The target is a BrnT family toxin from Thiothrix, possibly a single domain of it: MRIEYDPRKAASNLKKHKVSFEEVVESLHDPLARVISDPDCEGEERYILIGMSNSRRILLVIYAYRDEDDVIRIISARKATAREATLYA

The starting design is an 81-residue minibinder: DLFELLERQGASRGGPIAPRLVRRLARRILRAIAPDAARRRMRVSAIGPDTWRLTFFIEYADGTRRVRRIDVTFEEAEAAQ

This is the structural model for those sequences.
């Protein structure tokens, strides 16, 4: 499984949300992370991940599958709110 | 309310690996039931402990669109391992 992202989106996400995509990659490997399909029907199918980084922050990550599901594309990420973090447990 | 929506839709565990495996199965099914589609999209949703809803969005060259749903349970496949 490969993980890809647009470097420009990674830079803007870090500036806006204070979450690096390197930290997002950590949360994508969290075995306790929860995943929900995004119900938005327009365009590419997206997924929402609630997962913990190595620094123990709980992140909300928007991603998609590409290349016959061999690739995960990170779209955006932020710190989960306190309420959203309760979904993690 | 996003939290209530997320809770009602169900959530898988194990990060993106489980939805990835389910999507690989779903792709085989979709290609079998819609071999002549011009465009194929799919969504997989955990709806129970071992049960997934596969939603297929199919578009043909003439513009015809179909939506198909299939629910699958993986309990026996996992027990084999």
């Amino acid at each position: 499984m490969r993980i890809e992202y647009d470097p420009r989106k990674a830079a803007s996400n870090l500036k806006k949300h204070k979450v690096s995509f390197e930290e997002v990659v950590e949360s994508l490997h969290d075995p306790l992370a929860r995943v929900i399909s995004d119900p938005d029907c327009e365009g590419e199918e997206r997924y929402i991940l609630i997962g913990m980084s190595n620094s123990r922050r709980i992140l909300l990550v928007i991603y998609a599958y590409r290349d016959e599901d061999d690739v995960i594309r990170i779209i955006s990420a932020r710190k989960a709110t306190a309420r959203e973090a309760t979904l993690y447990a | 309310d996003l939290f209530e929506l997320l809770e009602r839709q169900g959530a898988s565990r194990g990060g993106p690996i489980a939805p990835r495996l389910v999507r690989r199965l779903a792709r085989r099914i979709l290609r079998a039931i819609a071999p002549d589609a011009a465009r194929r999209r799919m969504r997989v949703s955990a709806i129970g402990p071992d049960t997934w809803r596969l939603t297929f969005f199919i578009e043909y060259a003439d513009g015809t669109r179909r939506v198909r749903r299939i629910d699958v349970t993986f309990e026996e496949a996992e027990a084999a391992q």

The binder's first helix lies against target I36, P39, R83, E84 and L87. The loop that follows runs along target A33 to V35. The second helix covers target Y47 and Y65 and reaches the acidic stretch from E68 to D70, while a binder strand meets target S37, E45 and Y47. All structures and binding changes here are computed by a model, not measured. Each variant is made from the best design so far, called the reference, which is initially the starting design.

We begin with G to H at position 15 and M to D at position 42. Binder G15, in the loop, makes a backbone hydrogen bond with target A33, while M42, in the strand, only grazes target E45, Y47 and D69. With these mutations, predicted affinity falls sharply, and the model cannot place the binder with confidence. Histidine may crowd the loop, or aspartate may be repelled by the acidic neighbors; the pair does not tell us which.

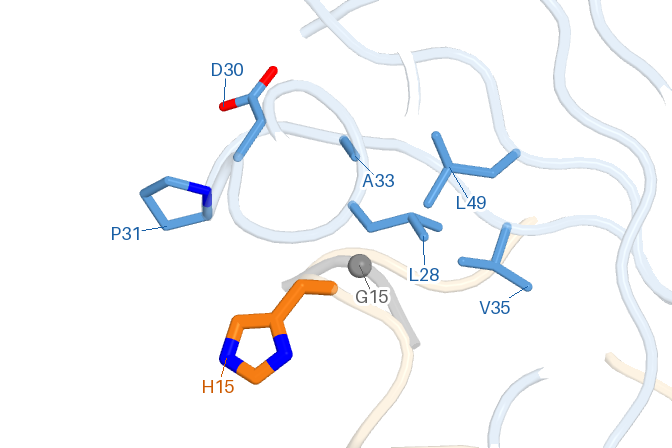
G to H at position 15 near target L28, A33 and V35, with the old side chain gray, the new one orange and target residues blue. In every panel, a dashed line is a polar contact in that particular model; the text goes by what most predictions agree on, which may be fewer bonds.

Next is G to P at position 15, again the glycine bonded to target A33. This mutation is predicted to make a far looser binder than the reference, with no reliable placement. Proline lacks an amide hydrogen and restricts the backbone, so it probably cannot adopt the glycine's geometry.

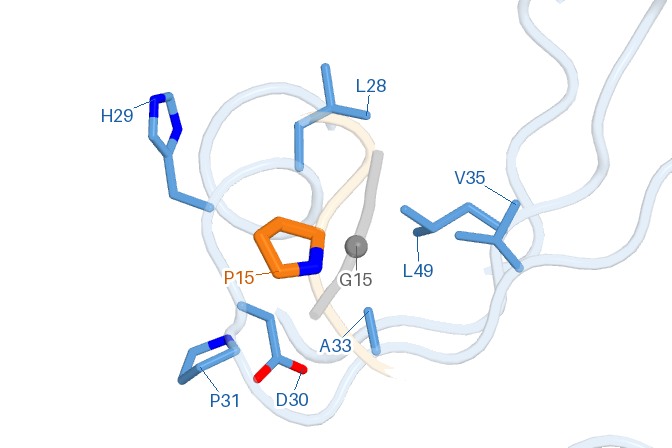
G to P at position 15, with target L28, P31, A33 and V35.

In the second helix, take R to Y at position 23 and R to H at position 27. Both binder arginines form salt bridges with target D69; R23 also lies against target Y47 and Y65, and R27 against E68. The computed outcome is a large loss, and the complex is left uncertain. Removing positive charge opposite an acidic patch is a plausible cause.

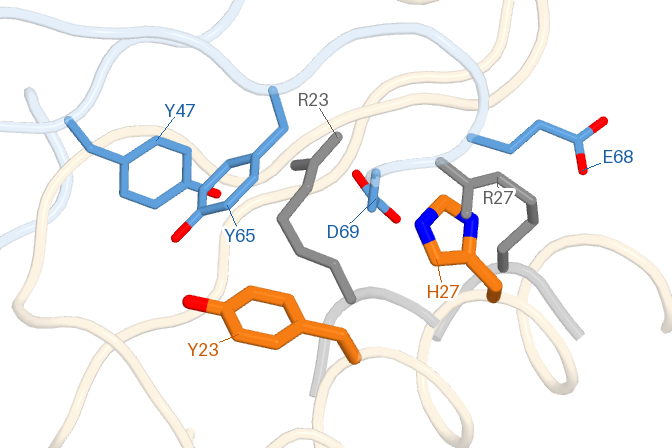
R to Y at position 23 and R to H at position 27, overlaid on the reference pose, with target Y47, Y65, E68 and D69.

Now consider S to I at position 12 with G to V at position 15. The original loop residues bond through their backbones to target V35 and A33, respectively. Predicted affinity declines from the reference. I12 keeps its bond, but the binder shifts: V15 trades the A33 bond for packing on target M1 and L28, and binder P16 leaves L28. The new hydrophobic contact apparently does not repay the rearrangement.

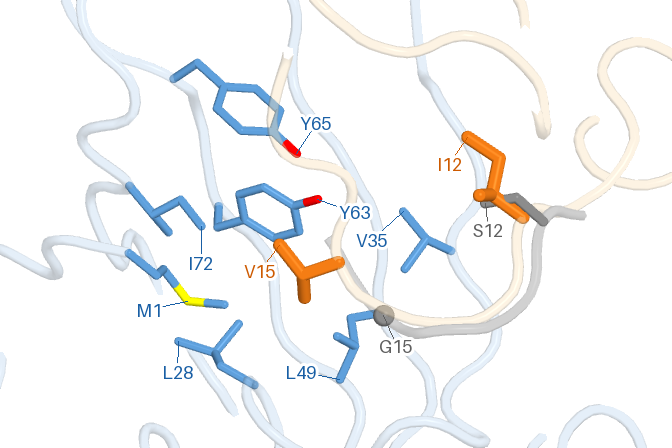
G to V at position 15 and S to I at position 12, with target M1, L28, V35 and Y65.

R to H at position 23 changes only the arginine that hydrogen-bonds to target Y47, rests on Y65 and pairs with D69. The variant is predicted to bind much less strongly than the reference, and no dependable complex emerges. Histidine is shorter and mostly neutral, so it probably cannot both cover the tyrosines and engage the acid.

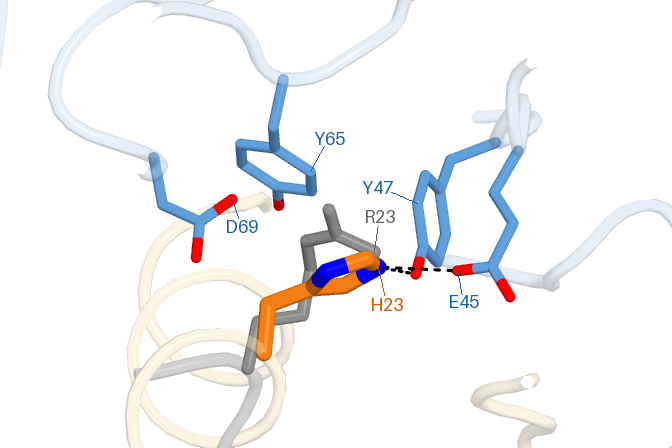
R to H at position 23, with target E45, Y47, Y65 and D69.

S to A at position 12 removes a hydroxyl from a residue whose contact with target V35 is a backbone hydrogen bond. With this mutation, predicted affinity rises, and the variant becomes the reference. The V35 bond survives. Binder Q9 now touches target S37, R23 adds a salt bridge with target E45, and P16 gains packing on target L49 while losing it on Y65. Binder G14 gives up its backbone bonds. Alanine adds no contact itself, so the benefit may come from how the loop settles.

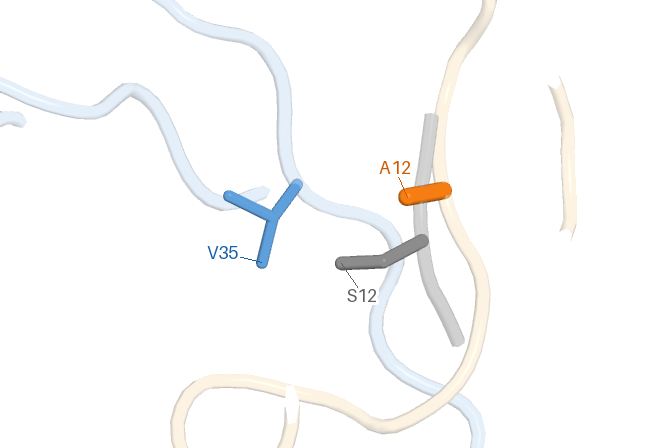
S to A at position 12, beside target V35.

The next variant combines L to K at position 5 with A to M at position 12. Binder L5, in the first helix, rests on target P39, and A12 bonds to V35. The pair is expected to make a much looser binder than the reference. M12 retains the backbone bond, but K5 finds no stable partner and binder Q9 leaves target S37. Lost hydrophobic packing and added bulk in the loop could each contribute.

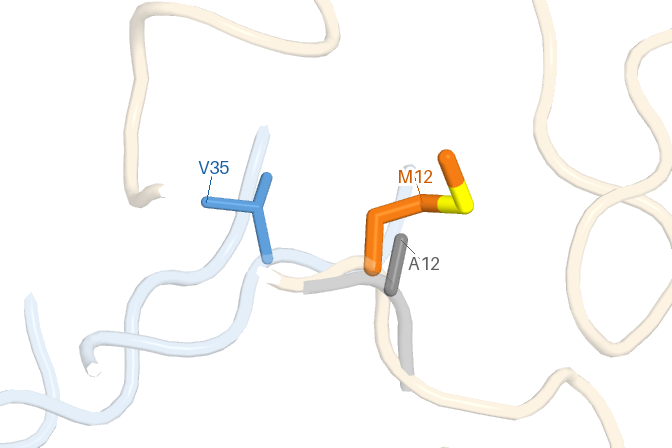
A to M at position 12, beside target V35.

A to M at position 12 also comes paired with R to E at position 24. In the reference, A12 bonds to target V35 and R24, in the second helix, forms a salt bridge with target D70. The modelled outcome is a large loss. M12 keeps the bond and packs on V35, but E24 has no lasting contact, and binder R23 loses its packing on target Y47. Placing an acid near D70 is a likely liability, though methionine may share the blame.

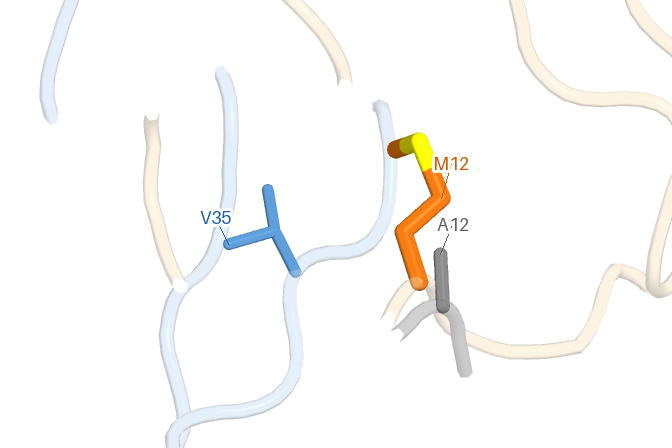
A to M at position 12 in this variant, with target V35.

G to S at position 15 puts a small side chain on the residue bonded to target A33. Predicted affinity drops far below the reference. S15 bonds to target V35 instead, and binder R13 loses contact with target R34. Even serine seems to alter the loop's alignment. Glycine has no side chain and reaches backbone angles that other residues disfavor, which may be why every replacement so far fares worse.

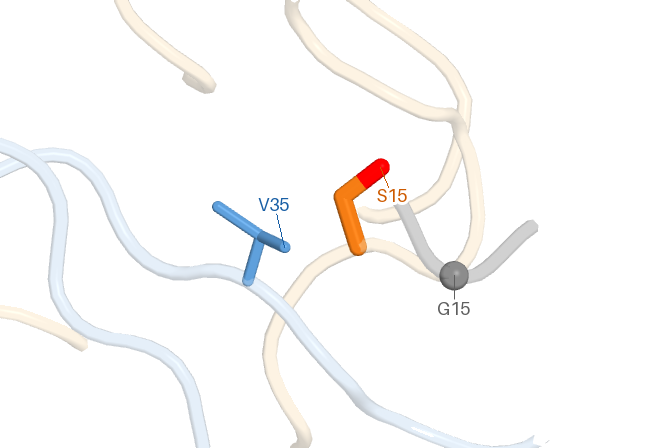
G to S at position 15 beside target V35, with the old binder overlaid on the new pose.

Take L to M at position 5 with A to L at position 12, where the existing residues meet target P39 and V35, respectively. The variant is computed to bind far less strongly than the reference. M5 packs on target D38 instead of P39, and L12 keeps the backbone bond. These modest contact changes do not explain so large a loss.

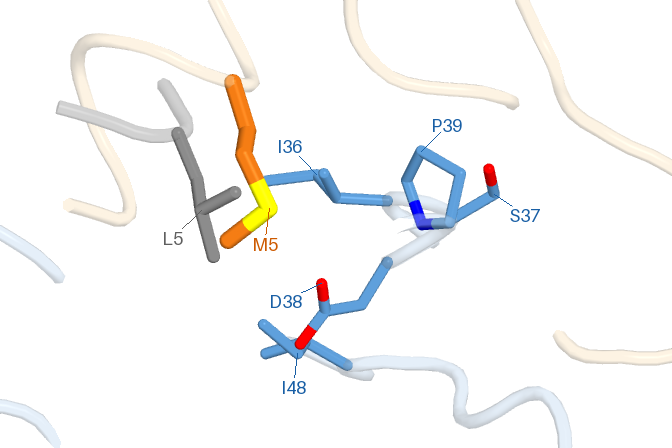
L to M at position 5, with target I36, D38 and P39.

R to A at position 20 shortens a second-helix arginine that touches target M1, hydrogen-bonds to the D69 backbone and pairs with D70. With this mutation, predicted affinity falls steeply, and the binder's placement becomes uncertain. A methyl group offers neither the reach nor the charge that these contacts seem to need.

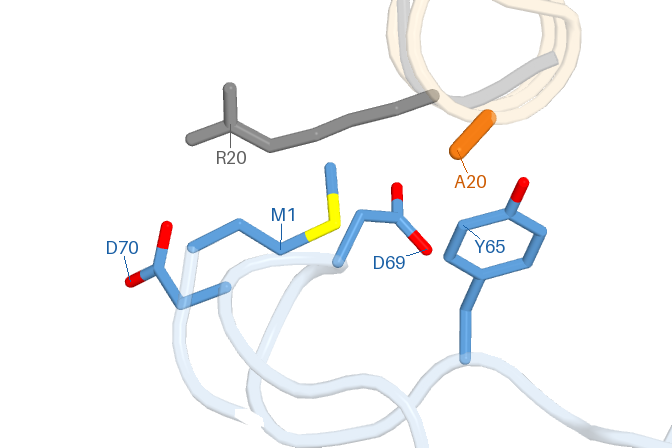
R to A at position 20, overlaid on the reference pose, with target M1, Y65, D69 and D70.

Next come F to M at position 3 and R to M at position 43. Binder F3 lies against target R83 and E84; R43, in the strand, hydrogen-bonds to the backbone of target P39 and touches E45. Together the mutations are predicted to make a far looser binder, with no trustworthy pose. Losing either the aromatic ring or the charge near acidic residues could be responsible.

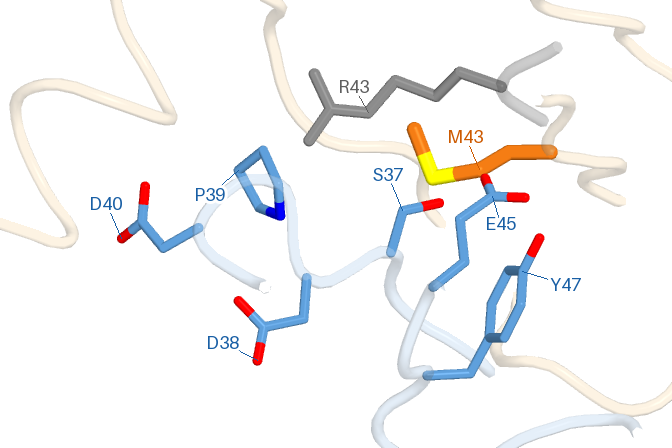
R to M at position 43, overlaid on the reference pose, with target P39, D40 and E45.

G to I at position 15 is combined with R to V at position 23. The glycine bonds to target A33, and the arginine bridges target E45 and D69 while resting on Y47 and Y65. The computed outcome is a large loss against the reference, and the model settles on no complex. Both positions have already resisted single substitutions, so either branched side chain might be enough.

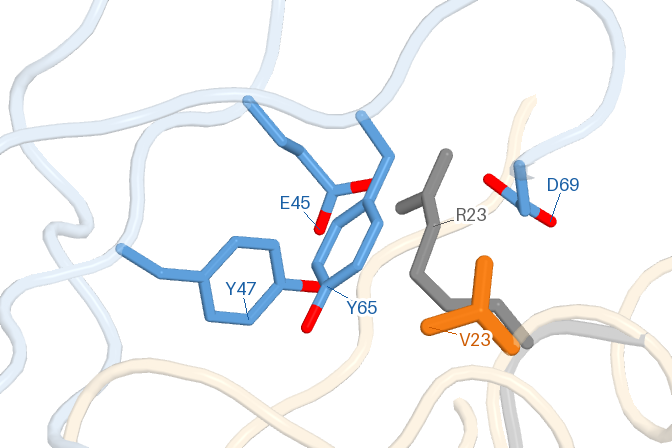
R to V at position 23, overlaid on the reference pose, with target E45, Y47, Y65 and D69.

R to E at position 13 reverses the charge of a loop residue that packs against target R34, placing two positive groups close together. Predicted affinity declines steeply from the reference, and the binding geometry is unresolved. Local charge pairing would suggest the opposite. Perhaps arginine's packing matters more, or its charge suits the broadly acidic site.

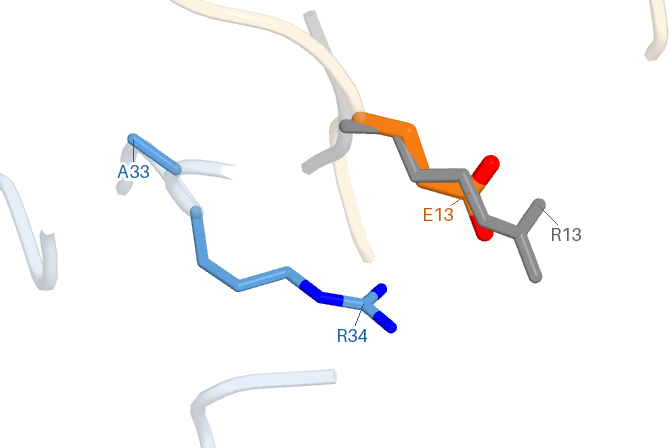
R to E at position 13, with target A33 and R34.

Now take L to Y at position 6 and A to L at position 11. Binder L6, in the first helix, packs on target I36 and L87, while A11, in the loop, touches target R34. The variant is predicted to bind more strongly and becomes the reference. Y6 only brushes I36 and L87, but L11 packs on both and on R34, with which it also makes a backbone hydrogen bond. Leucine may now fill this hydrophobic patch better from the loop, although neither mutation is tested alone.

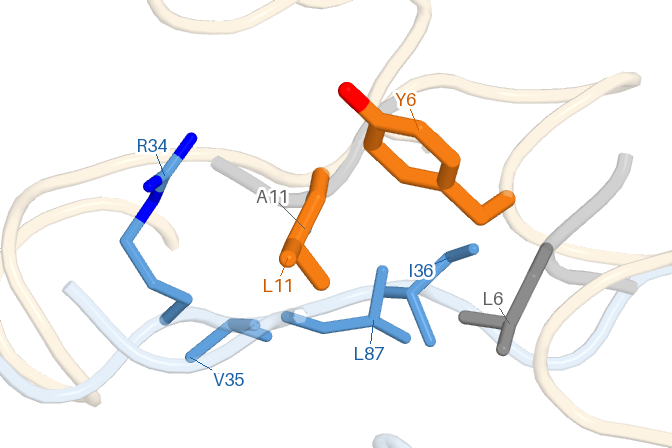
A to L at position 11 and L to Y at position 6, with target R34, I36 and L87.

R to Y at position 24 replaces the arginine paired with target D70. With this mutation, predicted affinity falls sharply. Y24 merely skims target D69, and binder R43 loses contact with target E45. Since glutamate here also loses the D70 pairing and accompanies a large drop, that salt bridge probably matters.

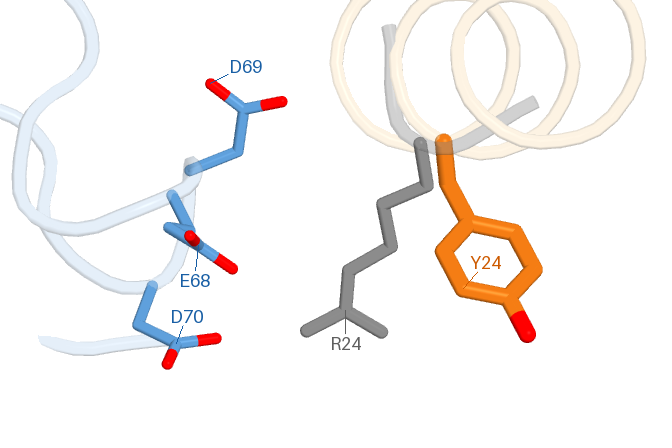
R to Y at position 24, with target E68, D69 and D70.

The best design overall carries L to Y at position 6, A to L at position 11 and S to A at position 12. It is predicted to bind far better than the starting design, and its interface is modelled with confidence.

Its sequence is: DLFELYERQGLARGGPIAPRLVRRLARRILRAIAPDAARRRMRVSAIGPDTWRLTFFIEYADGTRRVRRIDVTFEEAEAAQ

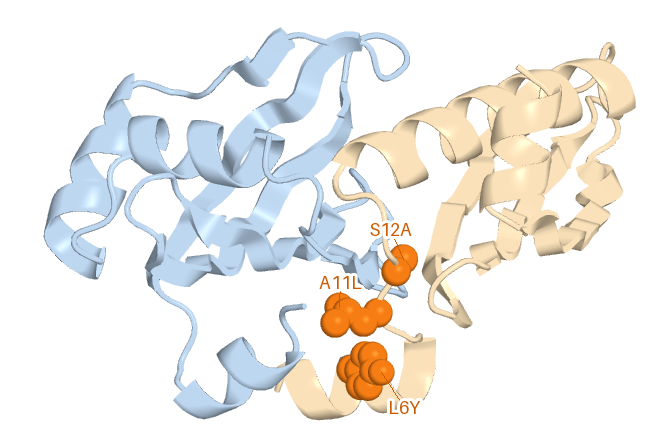
The final complex, with the target pale blue, the binder pale orange and side chains that differ from the start as orange spheres.

For this target, the predictions favor long, positive side chains on the binder's second helix: arginine at position 20 and position 24 for target D70, and at position 23 for target E45, D69 and the neighboring tyrosines. Binder R27 and R43 also meet acids, though neither is tested alone. In the loop, they favor glycine at position 15, arginine at position 13 and alanine at position 12, preserving backbone bonds along target A33 to V35. Hydrophobic packing completes the interface: binder L11, introduced with Y6, covers target I36 and L87, F3 also meets L87, L5 rests on P39, and P16 sits against L28, L49, Y63 and I72. The predictions argue against a side chain at position 15, an acid at position 13, and neutral or acidic replacements for the helix arginines. Bulk at position 12 is also suspect, although it appears only alongside other mutations.